User: The target is phosphonoacetate hydrolase, a bacterial protein (possibly one domain of it): MTDDVTKDSNGNILADGDSVTLIKDLKVKGSGGVTLKRGTLVKNIRLTGDTDEIEANVDKVRGLVLRTEFVKKA
The starting antibody Fv, heavy chain then light chain: VH: EVQLVESGGGLMRPGGSLKLSCAASGFTFSDYSMSWVRQTPEKRLEWVAYITAKLGVGYYADTEKGRFTISRDNAKNTLYLQLSSLKIEDTAMYYCVRGLLPGHKNTYWGQGTSVTVSS VL: DIKMTQSPSSMYASLGERVTFTCKASQDVQNLVSWFQQRPGKSPKTLIYRASKLEDGVPSRFSGSGSGQDYSLTISSLEYEDMGVYFCLQSYGQQGTFGGGTKLELK

The predicted pose of the binder on its target:
């Protein structure tokens, strides 16, 4: 039996407030478009009801939703 | 049982304003991002906006930016869409959708509320 | 902007036939593709999320596959209640884009 637990790309458990880094470039769609580079530090994450995602503010992008397969715990 | 009930649609003239509501029940509302999706008379589906679960940040389709405002009240389990400066092209069935972006498990669609804009 | 191309706009099939719908994304969308069925007169219903995962309560005759830019939805054996329009959606990034839909009609 496995609790629904949010994990990074390496299987490390994530919690609200943790920091992660991107393991690949991520293009944020929207007006103007922004690319977040691999290695970007993402602080103060928030978990949601979906264990494959997290939310965070990253640089000037508010409310970014990241798939956990694209991050590793810092 | 997950339920999403939209309301607030109606017949409007161009330039008008209208606020749509979506009452949610049967799940922990604050855990899910929410979207508005509309279906045109030609039956095309168009994503309009979504709002993030925890941080409450809204994102909008490029063509709707500046005219529409998505919001949520997690205490009331209610999603809103404020439509302003309505155009004939905004005529559509507007659906409240749980968890549509980005690729959420267990997306759920309401029954829709109709908005008609005509002169 | 990520474009999702569905073609053809309609197709005909017989009961019991295997039916495959396709969508092509204008870029790699990292399997963040969902498939929806809209039966006549009804709101859309989600069938598949994340390219290949079946939503709860969806019959096992539905399956999804694909990666990168190319995605498909398959009905292994068509049933009468499967009539309707099928849409794909990419949800990579902070915006979603639907395909134009494919209408499935019985011969």
């Amino acid at each position: 039996m496995t609790d629904d637990v949010t994990k990074d790309s390496n299987g490390n458990i994530l919690a609200d407030g943790d920091s992660v880094t991107l393991i690949k470039d991520l293009k944020v769609k929207g007006s103007g478009g922004v690319t977040l580079k691999r290695g970007t530090l993402v602080k103060n994450i928030r978990l949601t009801g979906d264990t494959d995602e997290i939310e965070a503010n990253v640089d000037k992008v508010r409310g970014l939703v990241l798939r956990t397969e694209f991050v590793k715990k810092a | 049982e997950v339920q999403l009930v939209e309301s607030g649609g109606g017949l409007m003239r161009p330039g008008g304003s209208l606020k749509l509501s979506c009452a949610a029940s049967g799940f922990t509302f604050s855990d899910y991002s929410m979207s508005w999706v509309r279906q045109t008379p030609e039956k095309r589906l168009e994503w309009v906006a979504y709002i993030t679960a925890k941080l409450g940040v809204g994102y909008y389709a490029d063509t709707e930016k500046g005219r529409f405002t998505i919001s949520r009240d997690n205490a009331k389990n209610t999603l809103y869409l404020q439509l302003s400066s309505l155009k004939i092209e905004d005529t559509a069935m507007y659906y409240c959708v749980r968890g549509l972006l980005p690729g959420h498990k267990n997306t759920y669609w309401g029954q829709g509320t109709s908005v008609t804009v005509s002169s | 902007d990520i474009k999702m191309t569905q073609s053809p706009s309609s197709m005909y099939a017989s009961l019991g036939e295997r039916v495959t719908f396709t969508c092509k994304a204008s870029q790699d969308v990292q399997n963040l593709v969902s498939w929806f069925q809209q039966r006549p007169g009804k709101s859309p219903k989600t069938l598949i999320y994340r390219a290949s995962k079946l939503e709860d309560g969806v019959p096992s005759r539905f399956s999804g596959s694909g990666s990168g830019q190319d995605y498909s939805l398959t009905i292994s054996s068509l049933e009468y209640e499967d009539m309707g329009v099928y849409f794909c959606l990419q949800s990579y990034g902070q915006q979603g884009t639907f395909g134009g839909g494919t209408k499935l009609e019985l011969k």
Everything discussed here, structures and outcomes alike, is a structure prediction model's view of the interface, not a laboratory result. Residues are numbered sequentially along each chain. The first change is heavy-chain Pro102Gly, in CDR-H3, trading a rigid ring for no side chain at all. How does it fare?

Advisor: Predicted affinity rises by a large margin, so Gly102 is carried forward. Pro102 rests against the target's Val65. Gly102 gives up that contact, and its backbone hydrogen-bonds to the target's Arg67 instead. Elsewhere, light-chain Tyr92 and Gln94 gain hydrogen bonds to the backbone of the target's Lys27 and Gly63, while heavy-chain His104 loses its contacts with Glu53. A likely reason is size: without the ring, the loop may fit more closely.

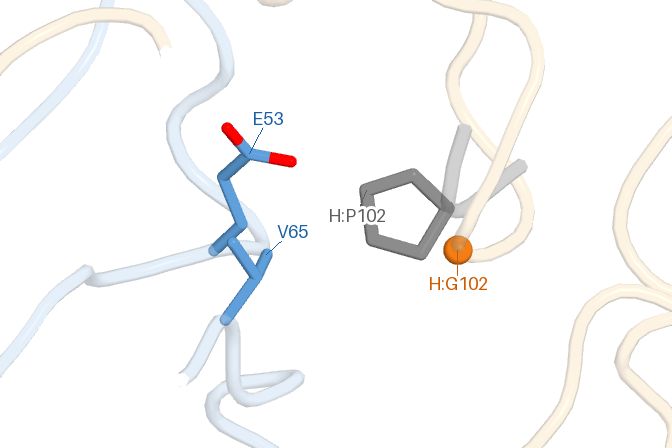
Heavy-chain Pro102Gly beside the target's Glu53 and Val65, with the old side chain in gray, the new one in orange and the target's residues in blue. The close-ups each come from a single predicted structure, whose polar contacts are dashed; the text counts only contacts that most of the models share.

User: The next round stays at that position with heavy-chain Gly102Glu. It puts a long, negatively charged side chain where there is none. What happens?

Advisor: The variant is far inferior by the score, and Gly102 stays. Glu102 keeps the backbone hydrogen bond to the target's Arg67 and adds contact with Val65, so the losses lie elsewhere. Light-chain Tyr92 no longer bonds to the backbone of Lys27, and light-chain Gly93 loses its backbone-to-backbone bond with Lys29. Proline and glutamate both touch Val65 and both score below glycine, which suggests that this spot has little use for a side chain of any size.

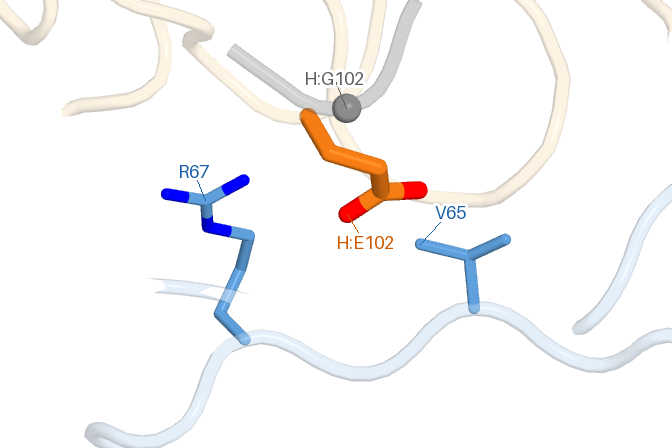
Heavy-chain Gly102Glu, drawn with the target's Val65 and Arg67.

User: Now CDR-H2: heavy-chain Ala53Tyr, a tiny side chain exchanged for a large aromatic one. Does it help?

Advisor: No, predicted affinity falls sharply, and Ala53 is kept. In the best design so far, Ala53 contributes through its backbone, which hydrogen-bonds to the target's Glu55. With Tyr53 the model cannot settle on a reliable placement of the antibody, so there are no new contacts to interpret. Bulk is the plausible culprit: a large ring may not fit where a methyl group does.

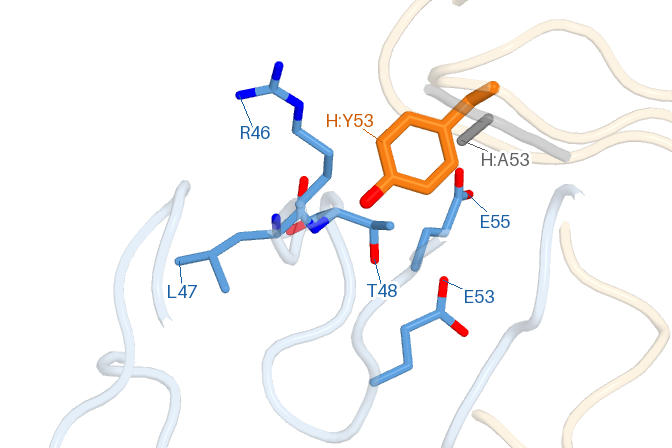
Heavy-chain Ala53Tyr, laid onto the earlier design's pose, with the target's Arg46, Leu47, Thr48, Glu53 and Glu55.

User: Over to the light chain. Tyr92Phe in CDR-L3 removes a single hydroxyl and keeps the ring. How much does that matter?

Advisor: A great deal: the change is far inferior by the score, so Tyr92 remains. The tyrosine's side chain hydrogen-bonds to the backbone of the target's Lys27 and lies against Leu26 and Lys27. Phe92 has no steady contact with the target at all. Since the hydroxyl is the only difference, its polar bond probably helps hold the ring in place. Light-chain Gln94 also loses its contact with Leu64.

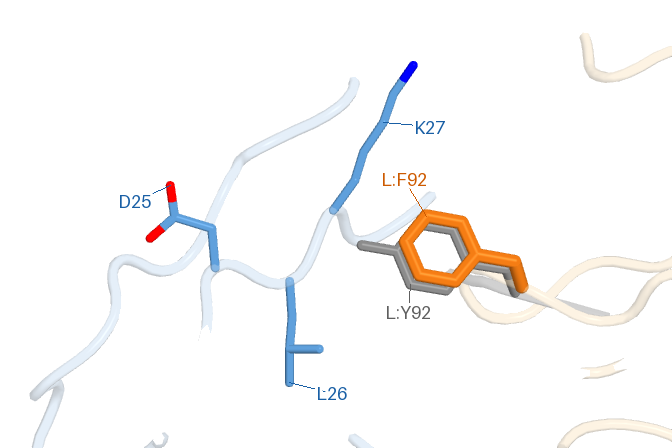
Light-chain Tyr92Phe near the target's Asp25, Leu26 and Lys27.

User: Light-chain Leu32Phe, in CDR-L1, replaces one greasy side chain with a larger, aromatic one. Better or worse?

Advisor: Worse, though not drastically, and Leu32 stays in the best design so far. Leu32 touches the target's Arg67; Phe32 keeps that contact and reaches Phe70 as well. Yet light-chain Tyr92 loses its hydrogen bond to Lys27's backbone, and light-chain Arg50 no longer packs against Asp52. The larger ring may disturb its neighbors, costing more than the extra contact returns.

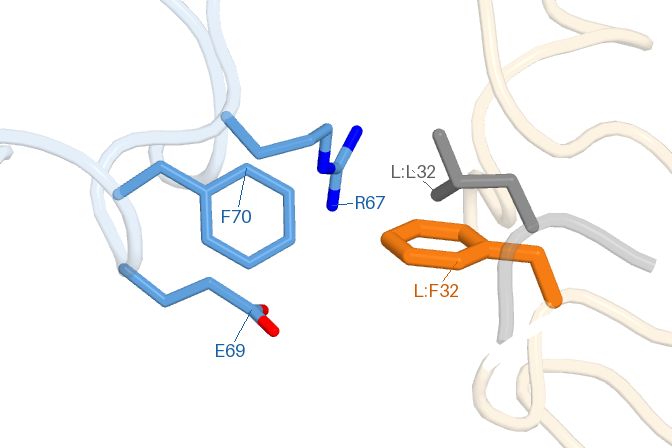
Light-chain Leu32Phe, shown with the target's Arg67, Glu69 and Phe70.

User: This round makes two heavy-chain changes together: Asp31Thr in CDR-H1 and Tyr59Ser in CDR-H2. Where does the pair land?

Advisor: It is inferior by the score, a plain step down, and neither change is kept. Thr31 retains the backbone-to-backbone hydrogen bond with the target's Gly49 but loses Asp31's packing there. Ser59 loses everything Tyr59 has: contact with Gly30 and a side-chain hydrogen bond to the backbone of Arg62. Serine is probably too short to replace tyrosine's reach. Still, the two changes are never tested apart, so the blame can't be divided.

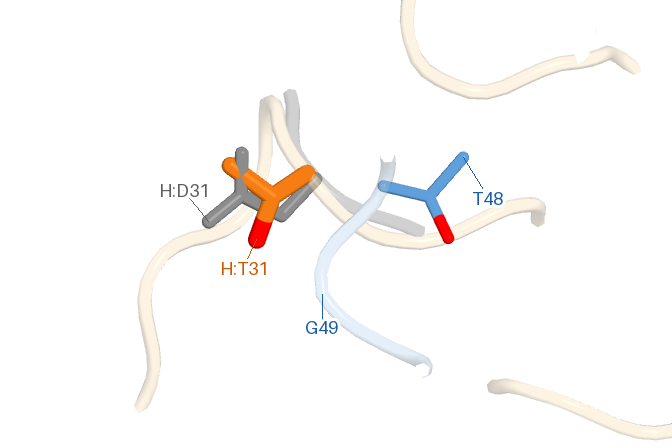
The Asp31Thr half of the heavy-chain pair, with the target's Thr48 and Gly49.

User: Light-chain Gln94Asn, in CDR-L3, keeps the same amide group on a side chain one carbon shorter. Is that close enough?

Advisor: Not by the prediction: the variant ranks below the best design so far, and Gln94 stays. The glutamine's side chain hydrogen-bonds to the backbone of the target's Gly63 and Val65 and packs on Leu64 and Val65. Asn94 only grazes Val28, Leu64 and Val65, with neither hydrogen bond left. As the chemistry is otherwise the same, the lost length is the likely reason.

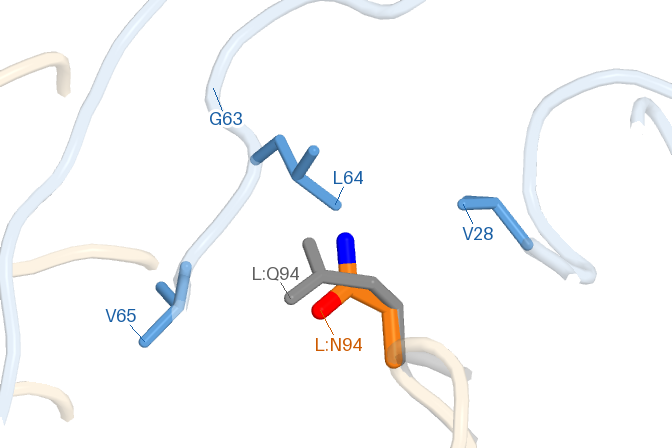
Light-chain Gln94Asn, with the target's Val28, Gly63, Leu64 and Val65.

User: The target has acidic residues near CDR-H3. What does heavy-chain His104Arg do, with its longer side chain and full positive charge?

Advisor: Predicted affinity falls by a large margin, and His104 is retained. The contacts alone would suggest the opposite. His104 packs on the target's Asp50, whereas Arg104 packs on both Asp50 and Glu53 and forms salt bridges with both. Nothing in the modelled contacts explains the drop. The lesson is a caution: matching charges on paper does not guarantee a better predicted complex.

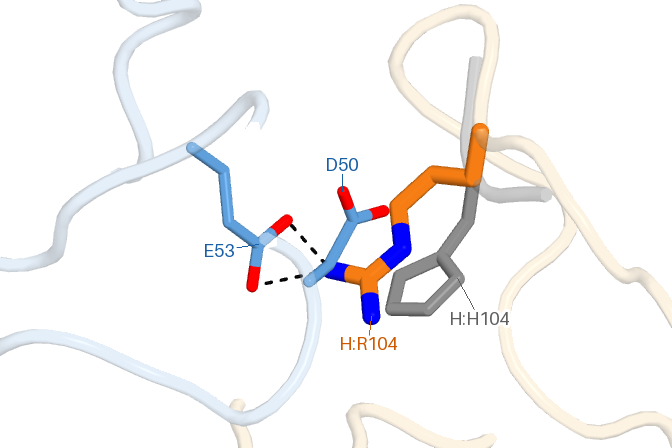
Heavy-chain His104Arg facing the target's Asp50 and Glu53.

User: Another paired round: heavy-chain Tyr32Met in CDR-H1 and light-chain Gln30Glu in CDR-L1. What is the verdict?

Advisor: The pair is superior by the score, a clear gain, and both changes are carried forward. Met32 packs on the target's Gly49, just as Tyr32 does. At light-chain position 30, a hydrogen bond to Lys24 becomes a salt bridge, although contact with Phe70 drops away. Opposite charges make Glu30 a sensible partner for Lys24, but this round can't show which change earns the gain.

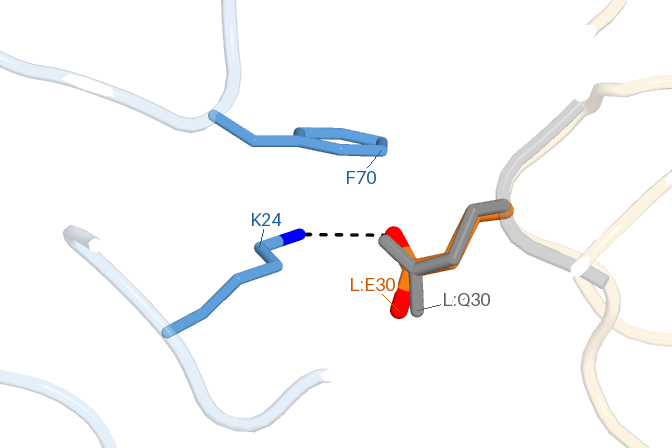
The light-chain Gln30Glu half of the pair, with the target's Lys24 and Phe70.

User: Back to CDR-H2 with heavy-chain Lys54Asp, which reverses the charge and shortens the side chain. How does it do?

Advisor: It is far inferior by the score, so Lys54 stays. The lysine packs on the target's Arg46, Leu47, Thr48 and Glu55, and its backbone hydrogen-bonds to Glu55. With Asp54 the model finds no placement it trusts, so the replacement's contacts are unknown. One probable factor is charge: lysine suits nearby Glu55, while aspartate would be repelled by it.

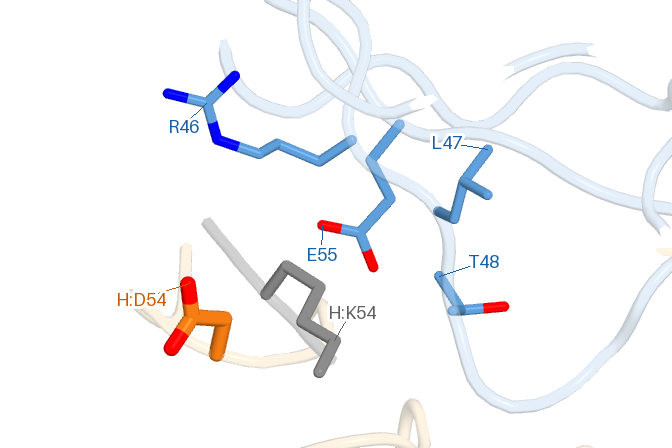
Heavy-chain Lys54Asp, laid onto the earlier design's pose, with the target's Arg46, Leu47, Thr48 and Glu55.

User: Heavy-chain Thr52Ile, also in CDR-H2, swaps a small polar side chain for a larger, purely greasy one. What follows?

Advisor: A steep fall in predicted affinity; Thr52 is kept. Threonine packs on the target's Gly63 and Val65, so a greasier residue might look at home. Instead, the model loses confidence in how the antibody sits, and no contacts can be read for Ile52. The added bulk, the missing hydroxyl or both may be at fault.

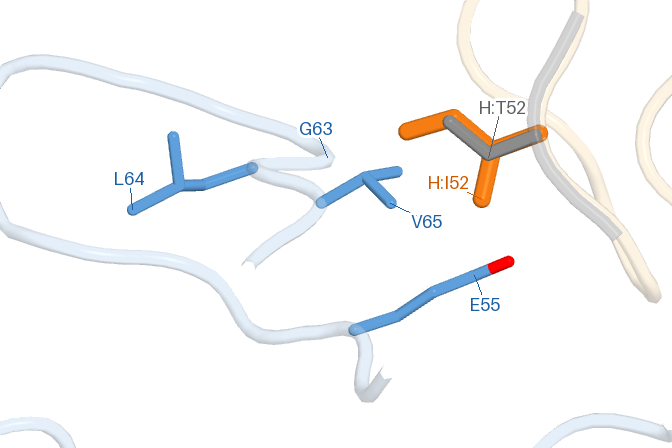
Heavy-chain Thr52Ile, laid onto the earlier design's pose, with the target's Glu55, Gly63, Leu64 and Val65.

User: Still in CDR-H2, heavy-chain Leu55Phe enlarges a greasy side chain into an aromatic ring. Does the target accept it?

Advisor: Yes, predicted affinity rises clearly, and Phe55 joins the best design so far. Leu55 packs on the target's Glu55, Ala56 and Gly63. Phe55 trades Gly63 for Arg46 and Asn57, keeps the other two, and preserves the backbone hydrogen bond to Glu55. The wider ring probably covers more of the surface. Alongside it, heavy-chain Thr52 gains a hydrogen bond to Glu55, and light-chain Asp1 gains a salt bridge with Lys29.

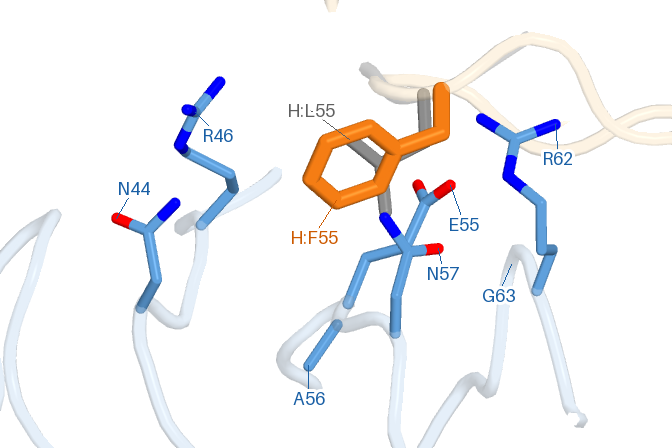
Heavy-chain Leu55Phe among the target's Asn44, Arg46, Glu55, Ala56, Asn57, Arg62 and Gly63.

User: Light-chain Gly93Asp, in CDR-L3, adds a negative charge near the target's lysines. What is the result?

Advisor: The change is inferior by the score, by a plain margin, and Gly93 stays. Glycine makes a backbone-to-backbone hydrogen bond with the target's Lys29. Asp93 packs on Lys29 but loses that bond, and no salt bridge appears in its place. Next door, Tyr92 loses its contacts with Lys27, and Gln94 loses its bond to Gly63's backbone. Adding a side chain here seems to unsettle the loop's better contacts.

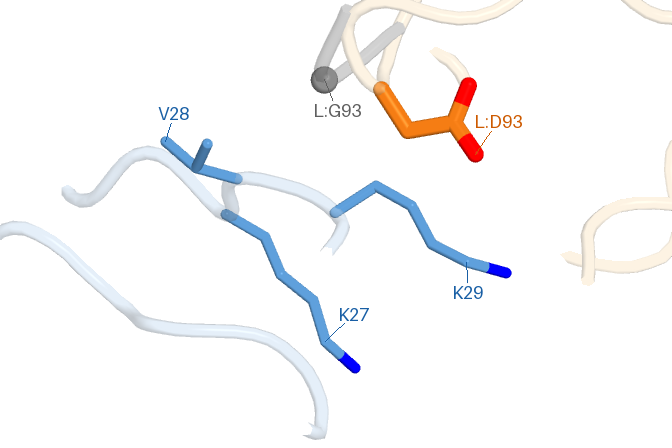
Light-chain Gly93Asp, with the target's Lys27, Val28 and Lys29.

User: Next, light-chain Gly93Asp is combined with heavy-chain Met32Tyr, which restores the starting residue in CDR-H1. How does the combination compare?

Advisor: It falls far below the best design so far, and neither change is kept. Tyr32 packs on the target's Gly49, as Met32 does. Asp93 this time keeps the backbone-to-backbone bond with Lys29 and packs on it too, so losing that bond cannot be the whole problem with aspartate. Gly93Asp alone is only plainly worse, which hints that methionine is the better choice at position 32, though its contacts don't show why.

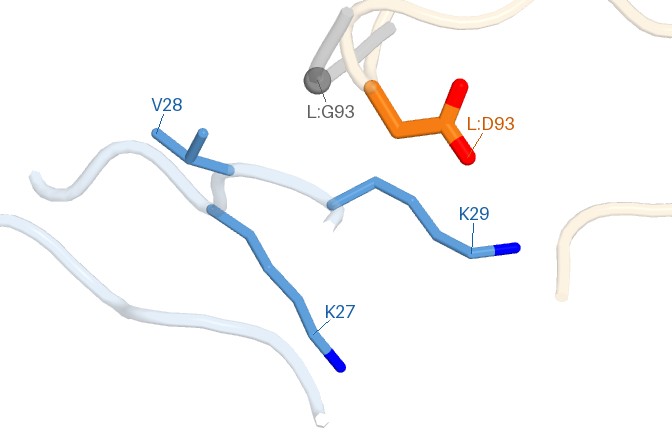
The light-chain Gly93Asp half of the pair, with the target's Lys27, Val28 and Lys29.

User: Heavy-chain Gly56Tyr, in CDR-H2, puts a large aromatic ring where there is no side chain. Any effect?

Advisor: Essentially none: predicted affinity holds level, and Gly56 stays. Both residues make only marginal contact with the target's Glu55. The tyrosine probably points away from the target, or at least finds nothing to hold, so its size brings neither benefit nor penalty.

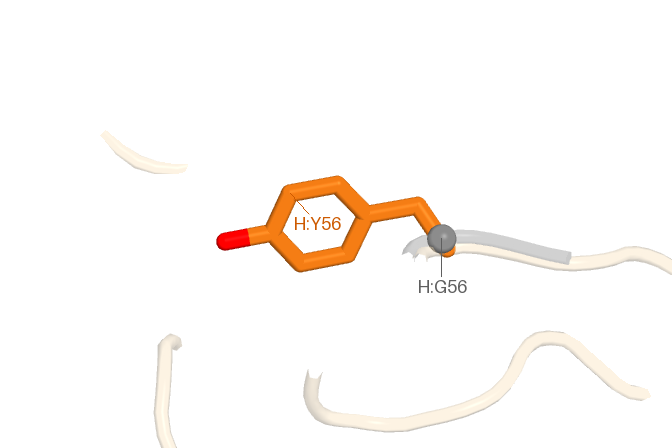
Heavy-chain Gly56Tyr, with no target residue close enough to be drawn.

User: Gly93Asp in the light chain comes up again, now with heavy-chain Ser33Ile in CDR-H1. Where does this pair come out?

Advisor: Level with the best design so far, so neither change is adopted. Ser33 has no steady contact with the target, while Ile33 packs on Glu53 and Val65. Asp93 again exchanges its backbone bond with Lys29 for packing. Because Gly93Asp alone scores worse, Ile33 may be making up the difference through its greasy contact with Val65. That remains an inference, as Ser33Ile is not tried by itself.

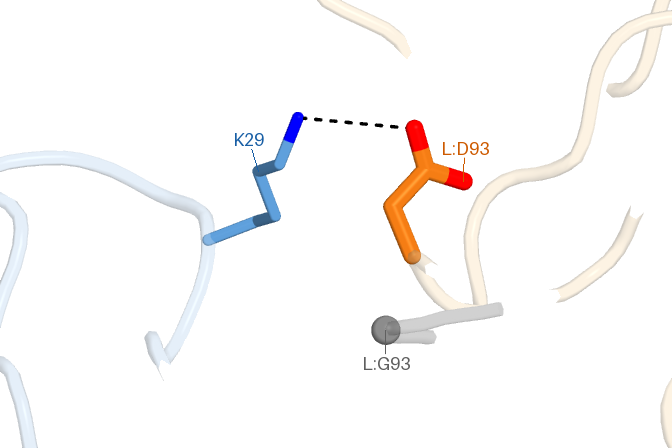
The light-chain Gly93Asp half of the pair, with the old binder laid onto the new pose, and the target's Lys29.

User: Heavy-chain Thr52Leu returns to a position seen earlier, with another larger, greasy side chain. What does the prediction say?

Advisor: Far inferior by the score; Thr52 stays. Here the contacts are readable. Leu52 packs on the target's Glu55, Gly63 and Val65, as threonine does, and adds Leu64, but it cannot make threonine's side-chain hydrogen bond to Glu55. Light-chain Gln94 also loses its bond to Gly63's backbone. With isoleucine failing too, the position appears to favor a small side chain with a hydroxyl.

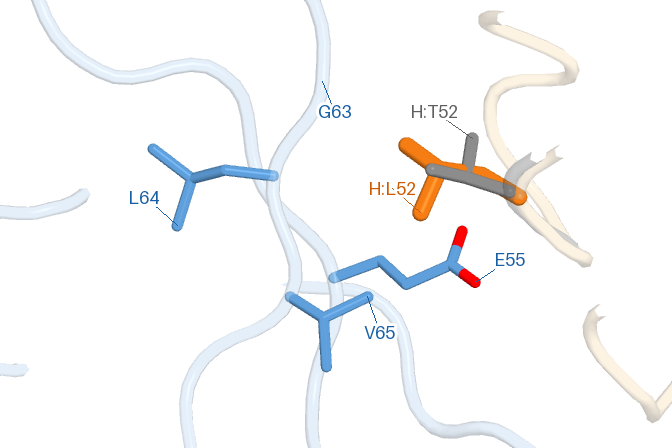
Heavy-chain Thr52Leu, with the target's Glu55, Gly63, Leu64 and Val65.

User: Which design comes out on top, then, and how does it differ from the start?

Advisor: The overall best is the one from the Leu55Phe round. It carries four changes: heavy-chain Tyr32Met, Leu55Phe and Pro102Gly, and light-chain Gln30Glu. Its predicted affinity is far above the starting design's, and the model is confident of its interface. Whether it really binds is unknown.
The best design, heavy chain then light chain: VH: EVQLVESGGGLMRPGGSLKLSCAASGFTFSDMSMSWVRQTPEKRLEWVAYITAKFGVGYYADTEKGRFTISRDNAKNTLYLQLSSLKIEDTAMYYCVRGLLGGHKNTYWGQGTSVTVSS VL: DIKMTQSPSSMYASLGERVTFTCKASQDVENLVSWFQQRPGKSPKTLIYRASKLEDGVPSRFSGSGSGQDYSLTISSLEYEDMGVYFCLQSYGQQGTFGGGTKLELK

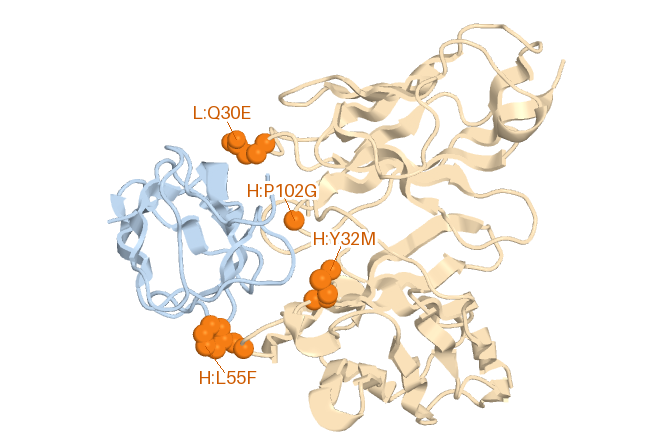
The whole complex, with the target in pale blue, the antibody in pale orange and the four changed side chains as orange spheres.

User: What does this target want from a binder?

Advisor: The predictions favor a heavy-chain CDR-H2 that fits closely around the target's Glu55. That means a small, hydroxyl-bearing threonine at 52, alanine at 53, a positively charged lysine at 54 and a broad aromatic phenylalanine at 55. Large or greasy replacements at 52 and 53 do badly, as does a negative charge at 54. Position 56 matters little.

In CDR-H3, glycine at 102 lets the backbone meet Arg67, and both side chains tried there score far lower. Histidine at 104 outranks arginine, despite arginine's extra salt bridges.

On the light chain, CDR-L3 works through precise polar contacts: Tyr92 needs its hydroxyl, and Gln94 needs its full length. Glycine is the safer choice at 93, since aspartate alone costs predicted affinity, though pairing it with Ile33 evens the score. In CDR-L1, leucine at 32 is preferred to phenylalanine.

Some lessons stay tentative. Glu30 opposite Lys24 makes chemical sense, but it arrives together with Met32. Asp31 and Tyr59 are best left alone, although only their joint replacement is tested. Above all, avoid judging a change by the contacts it adds: several variants gain contacts and still score worse, often while neighboring hydrogen bonds disappear.